A methionine on one of the target's helices marks this site, its long, flexible, nonpolar side chain flanked by an arginine and a serine. The target is a STAS domain-containing protein from an unclassified Streptomyces, and the binder is a helical minibinder of 89 residues. Structures and outcomes alike are computed, with no affinity measurements behind them.

Target sequence: MTTPLTVAPVRHADGAAGLAVAGEIDLSNSHLLASALDSISGPVRLDLTGVTYLDSAGLSVLFTHAERLDVSATPLIAPVLRMSGLTDLLSRPT

Starting binder: SRKLREELIELLTELFEVMLENYAEKHGLYSKKEIDEYAKDFEEVLRKAPKEILITLVKIKKRMVREEFSDERAEEVLEKIEKVAEELQ

The two are predicted to dock like this:
Amino acid sequence: MTTPLTVAPVRHADGAAGLAVAGEIDLSNSHLLASALDSISGPVRLDLTGVTYLDSAGLSVLFTHAERLDVSATPLIAPVLRMSGLTDLLSRPT
Amino acid sequence: SRKLREELIELLTELFEVMLENYAEKHGLYSKKEIDEYAKDFEEVLRKAPKEILITLVKIKKRMVREEFSDERAEEVLEKIEKVAEELQ
């Protein structure tokens, strides 16, 4: 039985593509996030504020797509992403 | 070389752990076990990353340590990282 995870498209007022993720990301379900990201072209606003746990499988997906992502996360997860350097890889000035 | 790349990965992981430990102490987050688990997860990601990503991470970490995380251990690890990254390039 796979760990529950929801990945839902989000439409932003300015037309930007987005994904809202909720649950725990691990090896059993990280392919759902990867598949959703592969289905979208260009920049993606990735909302992880519903994510309570993220392992190496989840981190790997984020690093693979790093140049495309603008990530939001909770105070529990965000420092991990920042200390990894992922946040700065994602947040490029335009 | 492969040995320099592996050394860089180990050092970047150590720096991540030091920085996360400092953050955890200041904010009352993450147990030592959780920090160790995140460090192992981060190391696995780095092993799959191309050299270009590793070098970019060095630049990011250099800025973070000098501007945001002034800590003696972090600075010592960063110095080793800079030497290995220079040799790797």
């Amino acid at each position: 039985m796979t760990t529950p995870l929801t990945v839902a498209p989000v439409r932003h007022a300015d037309g930007a593509a987005g994904l809202a993720v909720a649950g725990e990301i691990d090896l059993s379900n990280s392919h759902l996030l990867a598949s959703a990201l592969d289905s979208i072209s260009g920049p993606v606003r990735l909302d992880l504020t519903g994510v309570t746990y993220l392992d190496s499988a989840g981190l790997s997906v984020l690093f693979t797509h790093a140049e495309r992502l603008d990530v939001s996360a909770t105070p529990l997860i965000a420092p991990v992403l920042r200390m990894s350097g992922l946040t700065d890889l994602l947040s490029r000035p335009t | 070389s492969r040995k320099l790349r592996e050394e860089l990965i180990e050092l970047l992981t150590e720096l991540f752990e030091v920085m996360l430990e400092n953050y955890a102490e200041k904010h009352g987050l993450y147990s030592k076990k959780e920090i160790d688990e995140y460090a192992k997860d981060f190391e696995e990601v780095l092993r799959k990353a191309p050299k270009e990503i590793l070098i970019t991470l060095v630049k990011i970490k250099k800025r973070m340590v000098r501007e945001e995380f002034s800590d003696e251990r972090a600075e010592e690890v960063l110095e080793k990282i800079e030497k290995v990254a220079e040799e790797l390039q």

At the start, binder helix 1 covers that methionine, Met83, helix 2 runs past the target's Ser56 and Phe63, and helix 3 lies along its Arg82, Asp88 and Leu89. Each round edits the template, meaning the best design so far, and is judged against it. Edits always refer to binder residues.

Round 1 is R63K. Arg63, on helix 3, forms a salt bridge with the target's Asp88. The variant is predicted to bind on par with the template, which stays. Lysine keeps the charge but makes no lasting contact, suggesting that this bridge contributes little.

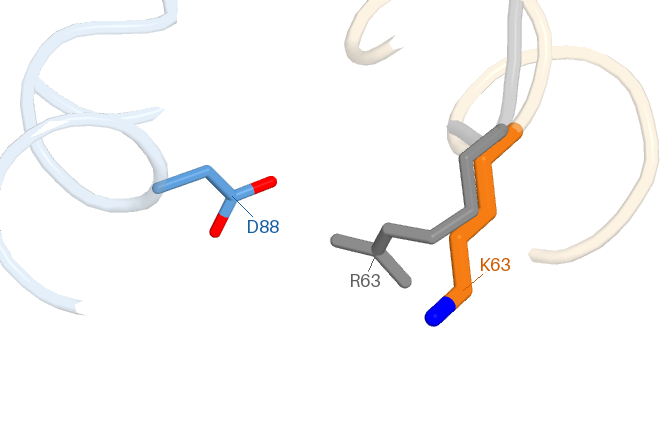
R63K beside target Asp88, with the old side chain gray, the new one orange and target residues blue. Each close-up shows one of several predicted models, with close polar atoms joined by dashes; the discussion ignores those that don't recur across predictions.

Round 2 is F16H/K61D. Phe16, on helix 1, rests against the target's Val80, Met83 and Ser84. Lys61, on helix 3, touches Ser84 and hydrogen-bonds to the Met83 backbone. The variant is predicted to perform far worse than the template and is dropped. It cannot be placed reliably on the target. A polar histidine may suit that nonpolar patch poorly, but the aspartate could also be responsible.

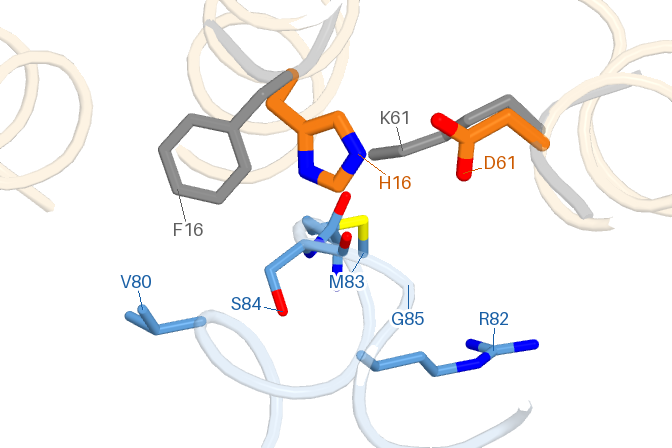
F16H/K61D laid onto the template's pose, with target Val80, Arg82, Met83, Ser84 and Gly85.

Round 3 is F42W. Phe42, on helix 2, touches the target's Ser84. If the edit is applied, predicted binding stays flat, so the template is unchanged. Tryptophan keeps Ser84 and reaches the target's Phe63, which binder Ala49 and Ile53 now also touch while Leu57 lets go. The larger ring seems to redistribute packing without improving it.

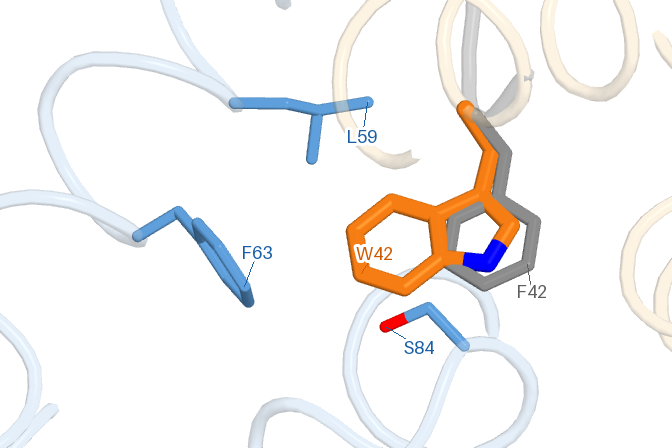
F42W with target Leu59, Phe63 and Ser84.

Round 4 is V45A. Val45, on helix 2, meets the target's Leu59, Ser60 and Phe63. The edit strengthens predicted binding, and the variant becomes the template. Alanine has the same partners, so the contacts do not explain the gain. Perhaps a smaller side chain that favors helices lets helix 2 sit more comfortably.

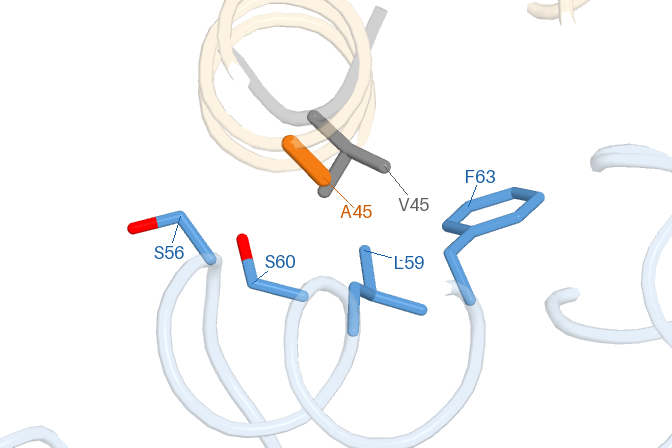
V45A with target Ser56, Leu59, Ser60 and Phe63.

Round 5 is T56K/K61E, both on helix 3. Thr56 touches the target's Leu89, and Lys61 hydrogen-bonds to its Met83 backbone. Binding is expected to increase, and both edits are carried forward. Lys56 keeps Leu89 and adds a salt bridge to the target's Glu67, while Glu61 hydrogen-bonds to the Gly85 backbone. Elsewhere, binder Tyr38 gains the target's Tyr53, and binder Tyr30 loses Pro79. The new charge pair is a plausible help, but neither edit is tested alone.

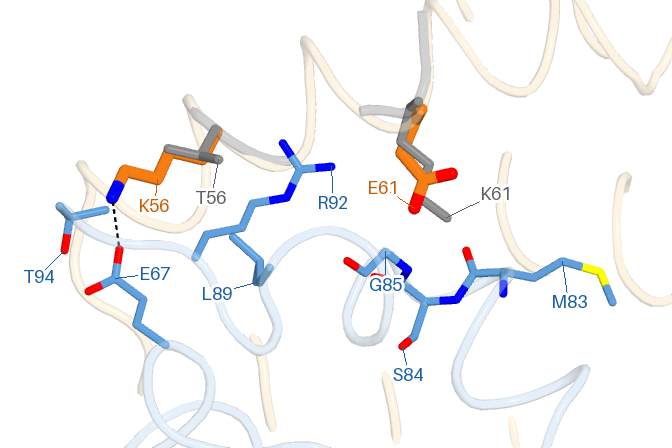
T56K/K61E with target Glu67, Met83, Ser84, Gly85, Leu89, Arg92 and Thr94.

Round 6 is D41S. Asp41, on helix 2, touches the target's Asp55 and Ser56 and hydrogen-bonds to its Tyr53 and the Ser56 backbone. The edit is computed to be binding-neutral and is not kept. Serine gives up only the Tyr53 bond, while binder Ile53 picks up Phe63. A small polar side chain appears sufficient here.

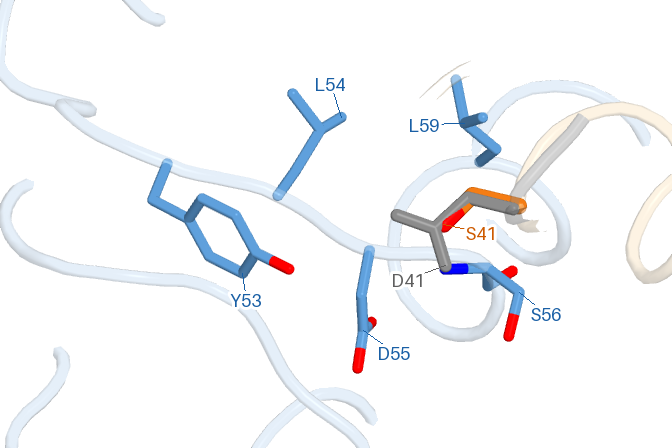
D41S with target Tyr53, Leu54, Asp55, Ser56 and Leu59.

Round 7 is L57Y. Leu57, on helix 3, nestles among the target's Phe63, Gly85 and Leu89. The variant is expected to show far weaker binding than the template, so leucine stays. No dependable arrangement of the complex emerges. The space probably fits leucine closely and cannot take a long, rigid ring with a polar tip.

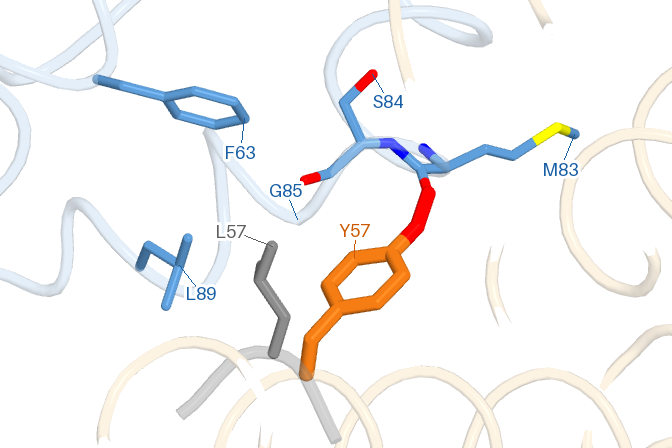
L57Y with target Phe63, Met83, Ser84, Gly85 and Leu89.

Round 8 is Y23W/E44R. Tyr23, on helix 1, lies against the target's Pro79 and Met83, and Glu44, on helix 2, hydrogen-bonds to its Ser56. The variant is predicted to perform worse and is set aside. Trp23 keeps its partners, but Arg44 touches Ser56 without the hydrogen bond. Binder Glu61 loses its bond to Gly85, and Tyr30 trades its packing against Leu76 for Pro79. The lost bonds may explain the decline, though either edit could be the cause.

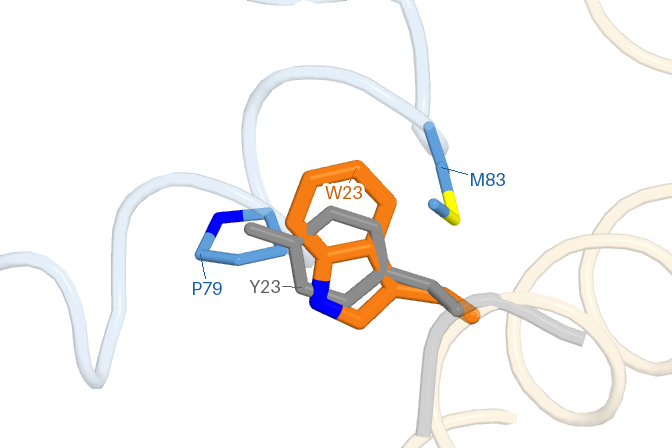
Y23W with target Pro79 and Met83.

Round 9 is L20R/E68F. Leu20, on helix 1, touches the target's Met83, and Glu68, on helix 3, forms a salt bridge with its Arg82. If both edits are applied, predicted binding falls sharply, and the template stands. The binder's position becomes uncertain. The pair puts a charge beside methionine and removes the arginine's partner, and either could be costly.

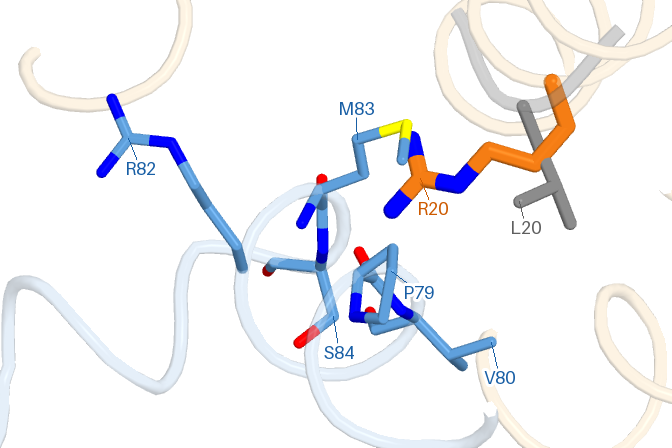
L20R laid onto the template's pose, with target Pro79, Val80, Arg82, Met83 and Ser84.

Round 10 is L57P, returning to the leucine among the target's Phe63, Gly85 and Leu89. The edit greatly weakens predicted binding and is discarded. The model finds no trustworthy placement. Proline lacks leucine's reach and has no backbone amide hydrogen, so it probably both underfills the space and distorts helix 3.

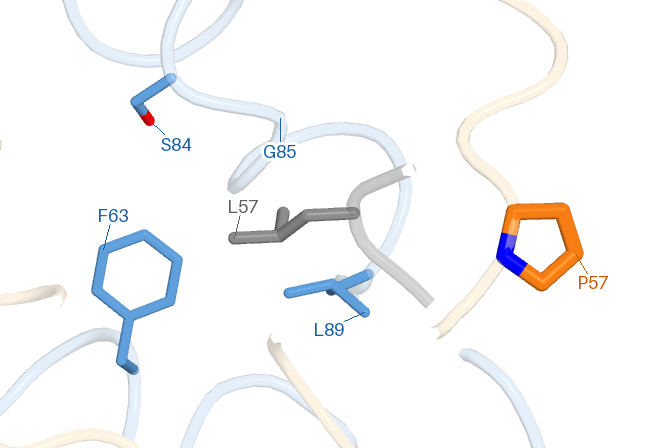
L57P laid onto the template's pose, with target Phe63, Ser84, Gly85 and Leu89.

Round 11 is F16I/E68L. Phe16 covers the target's Val80, Met83 and Ser84, and Glu68 pairs with its Arg82. Binding is expected to decrease steeply, and neither edit is kept. Again the binding geometry is unresolved. Isoleucine is nonpolar but lacks a broad ring, and leucine cannot form a salt bridge. Both positions have changed only in pairs, so their separate importance remains open.

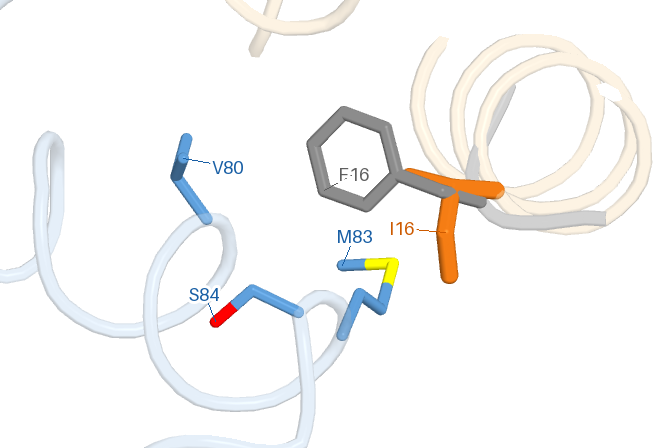
F16I laid onto the template's pose, with target Val80, Met83 and Ser84.

Round 12 is Y38H. Tyr38, on helix 2, touches the target's Tyr53 and Val80. The edit is computed to favor binding and joins the template. Histidine retains only Val80, and binder Asp41 loses its hydrogen bond to Tyr53. Lost contacts do not explain an improvement, although a smaller ring may fit more easily.

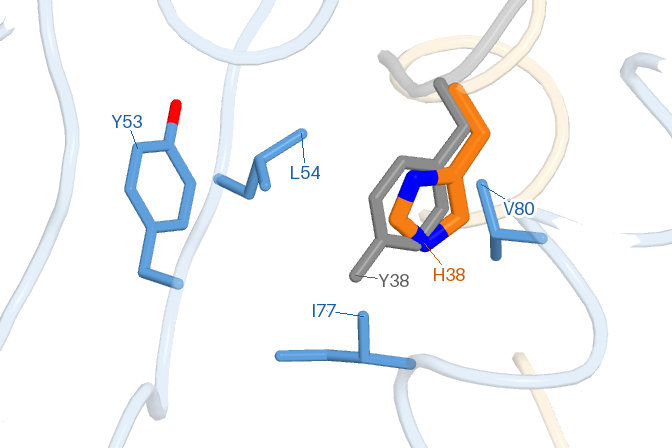
Y38H with target Tyr53, Leu54, Ile77 and Val80.

Round 13 is M64Q. Met64, on helix 3, lies against the target's Arg82 and Met83. The variant is predicted to show weaker binding than the template, so methionine stays. Glutamine replaces that packing with hydrogen bonds to the Arg82 backbone and Asp88. Polar groups must shed water to make such bonds, which probably leaves too little gain to repay the lost nonpolar contact.

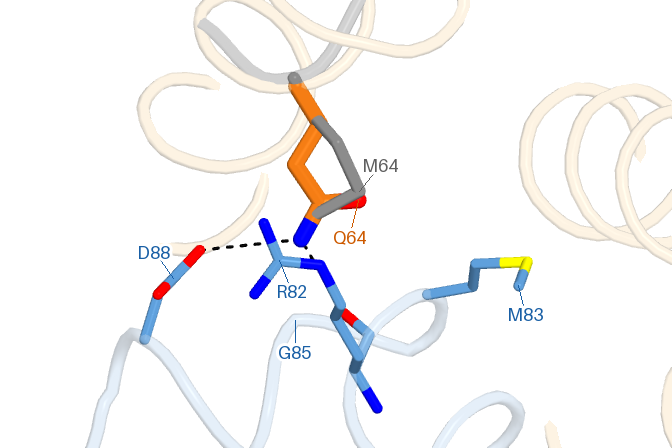
M64Q with target Arg82, Met83, Gly85 and Asp88.

Round 14 is H38L/L57I. His38 touches the target's Val80, and Leu57 its Phe63, Gly85 and Leu89. The variant is predicted to perform worse and is not adopted. Leu38 keeps Val80, but Ile57 holds only Phe63, with binder Ile60 taking over Gly85. Isoleucine branches closer to the backbone, and a poorer fit would agree with the other edits at 57, though H38L may contribute.

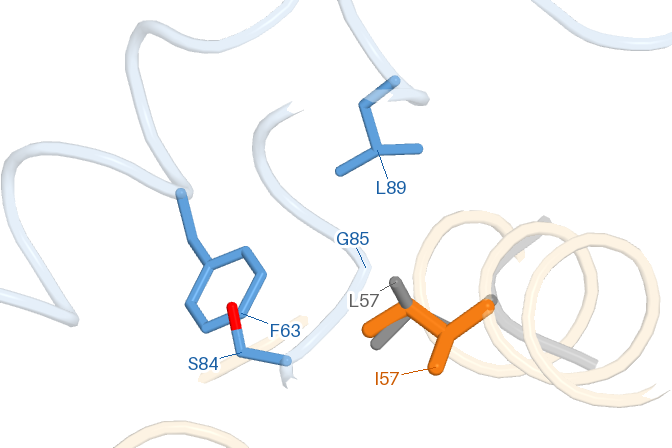
L57I with target Phe63, Ser84, Gly85 and Leu89.

Round 15 is L20K, which changes only the leucine beside the target's Met83. If it is applied, predicted binding drops a long way, so the template remains. Lysine still touches Met83, but binder Tyr30 loses its packing against Leu76 and Val80, while Ile53 gains Phe63. A positive charge seems unwelcome in this nonpolar patch, consistent with the arginine of round 9.

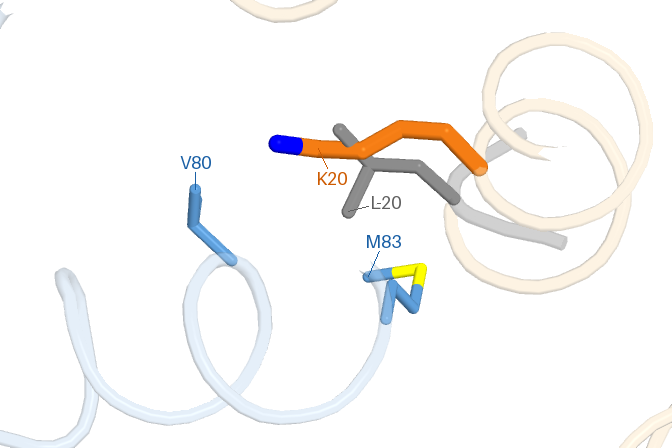
L20K with target Val80 and Met83.

Round 16 is L20M/F42V. Leu20 touches the target's Met83, and Phe42 now touches its Phe63 and Ser84. The pair strengthens predicted binding and forms the new template. Met20 reaches Val80 as well as Met83, while Val42 keeps only Ser84. Binder Leu29 gains Leu76, and binder Arg63 no longer sits near the target's like-charged Arg92. Wider nonpolar coverage and less repulsion may both help, but the credit cannot be divided between the edits.

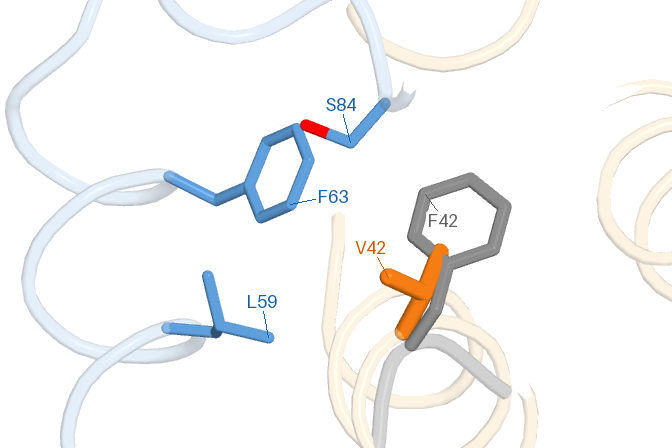
F42V with target Leu59, Phe63 and Ser84.

This is the best design overall, carrying L20M/Y38H/F42V/V45A/T56K/K61E. Its interface is modelled with confidence, and it is predicted to bind far better than the starting binder.

Final binder: SRKLREELIELLTELFEVMMENYAEKHGLYSKKEIDEHAKDVEEALRKAPKEILIKLVKIEKRMVREEFSDERAEEVLEKIEKVAEELQ

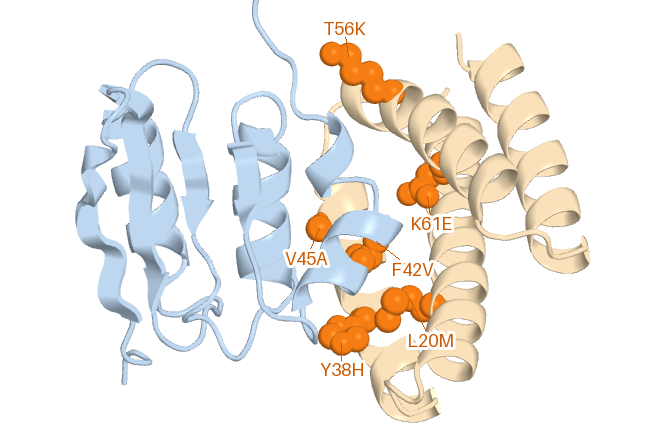
The final complex, with the target pale blue, the binder pale orange and side chains that differ from the start as orange spheres.

The predictions favor nonpolar cover for the target's Val80 and Met83, supplied by binder Phe16, Met19, Met20, Tyr23 and Met64, with Tyr30 extending it to Leu76 and Pro79. Around the target's Phe63, they favor a small alanine at binder position 45 and leucine at 57, which also reaches Gly85 and Leu89. Histidine is preferred to tyrosine at 38, while 42 accepts varied nonpolar side chains and 41 a small polar one.

The favored design also pairs binder Lys56 with the target's Glu67 and Glu68 with Arg82, and hydrogen-bonds Glu44 to Ser56 and Glu61 to the Gly85 backbone, though none of these is tested alone. The predictions argue against positive charge at binder position 20, polar glutamine at 64, and tyrosine or proline at 57. Less certainly, they warn against replacing Phe16 or Glu68.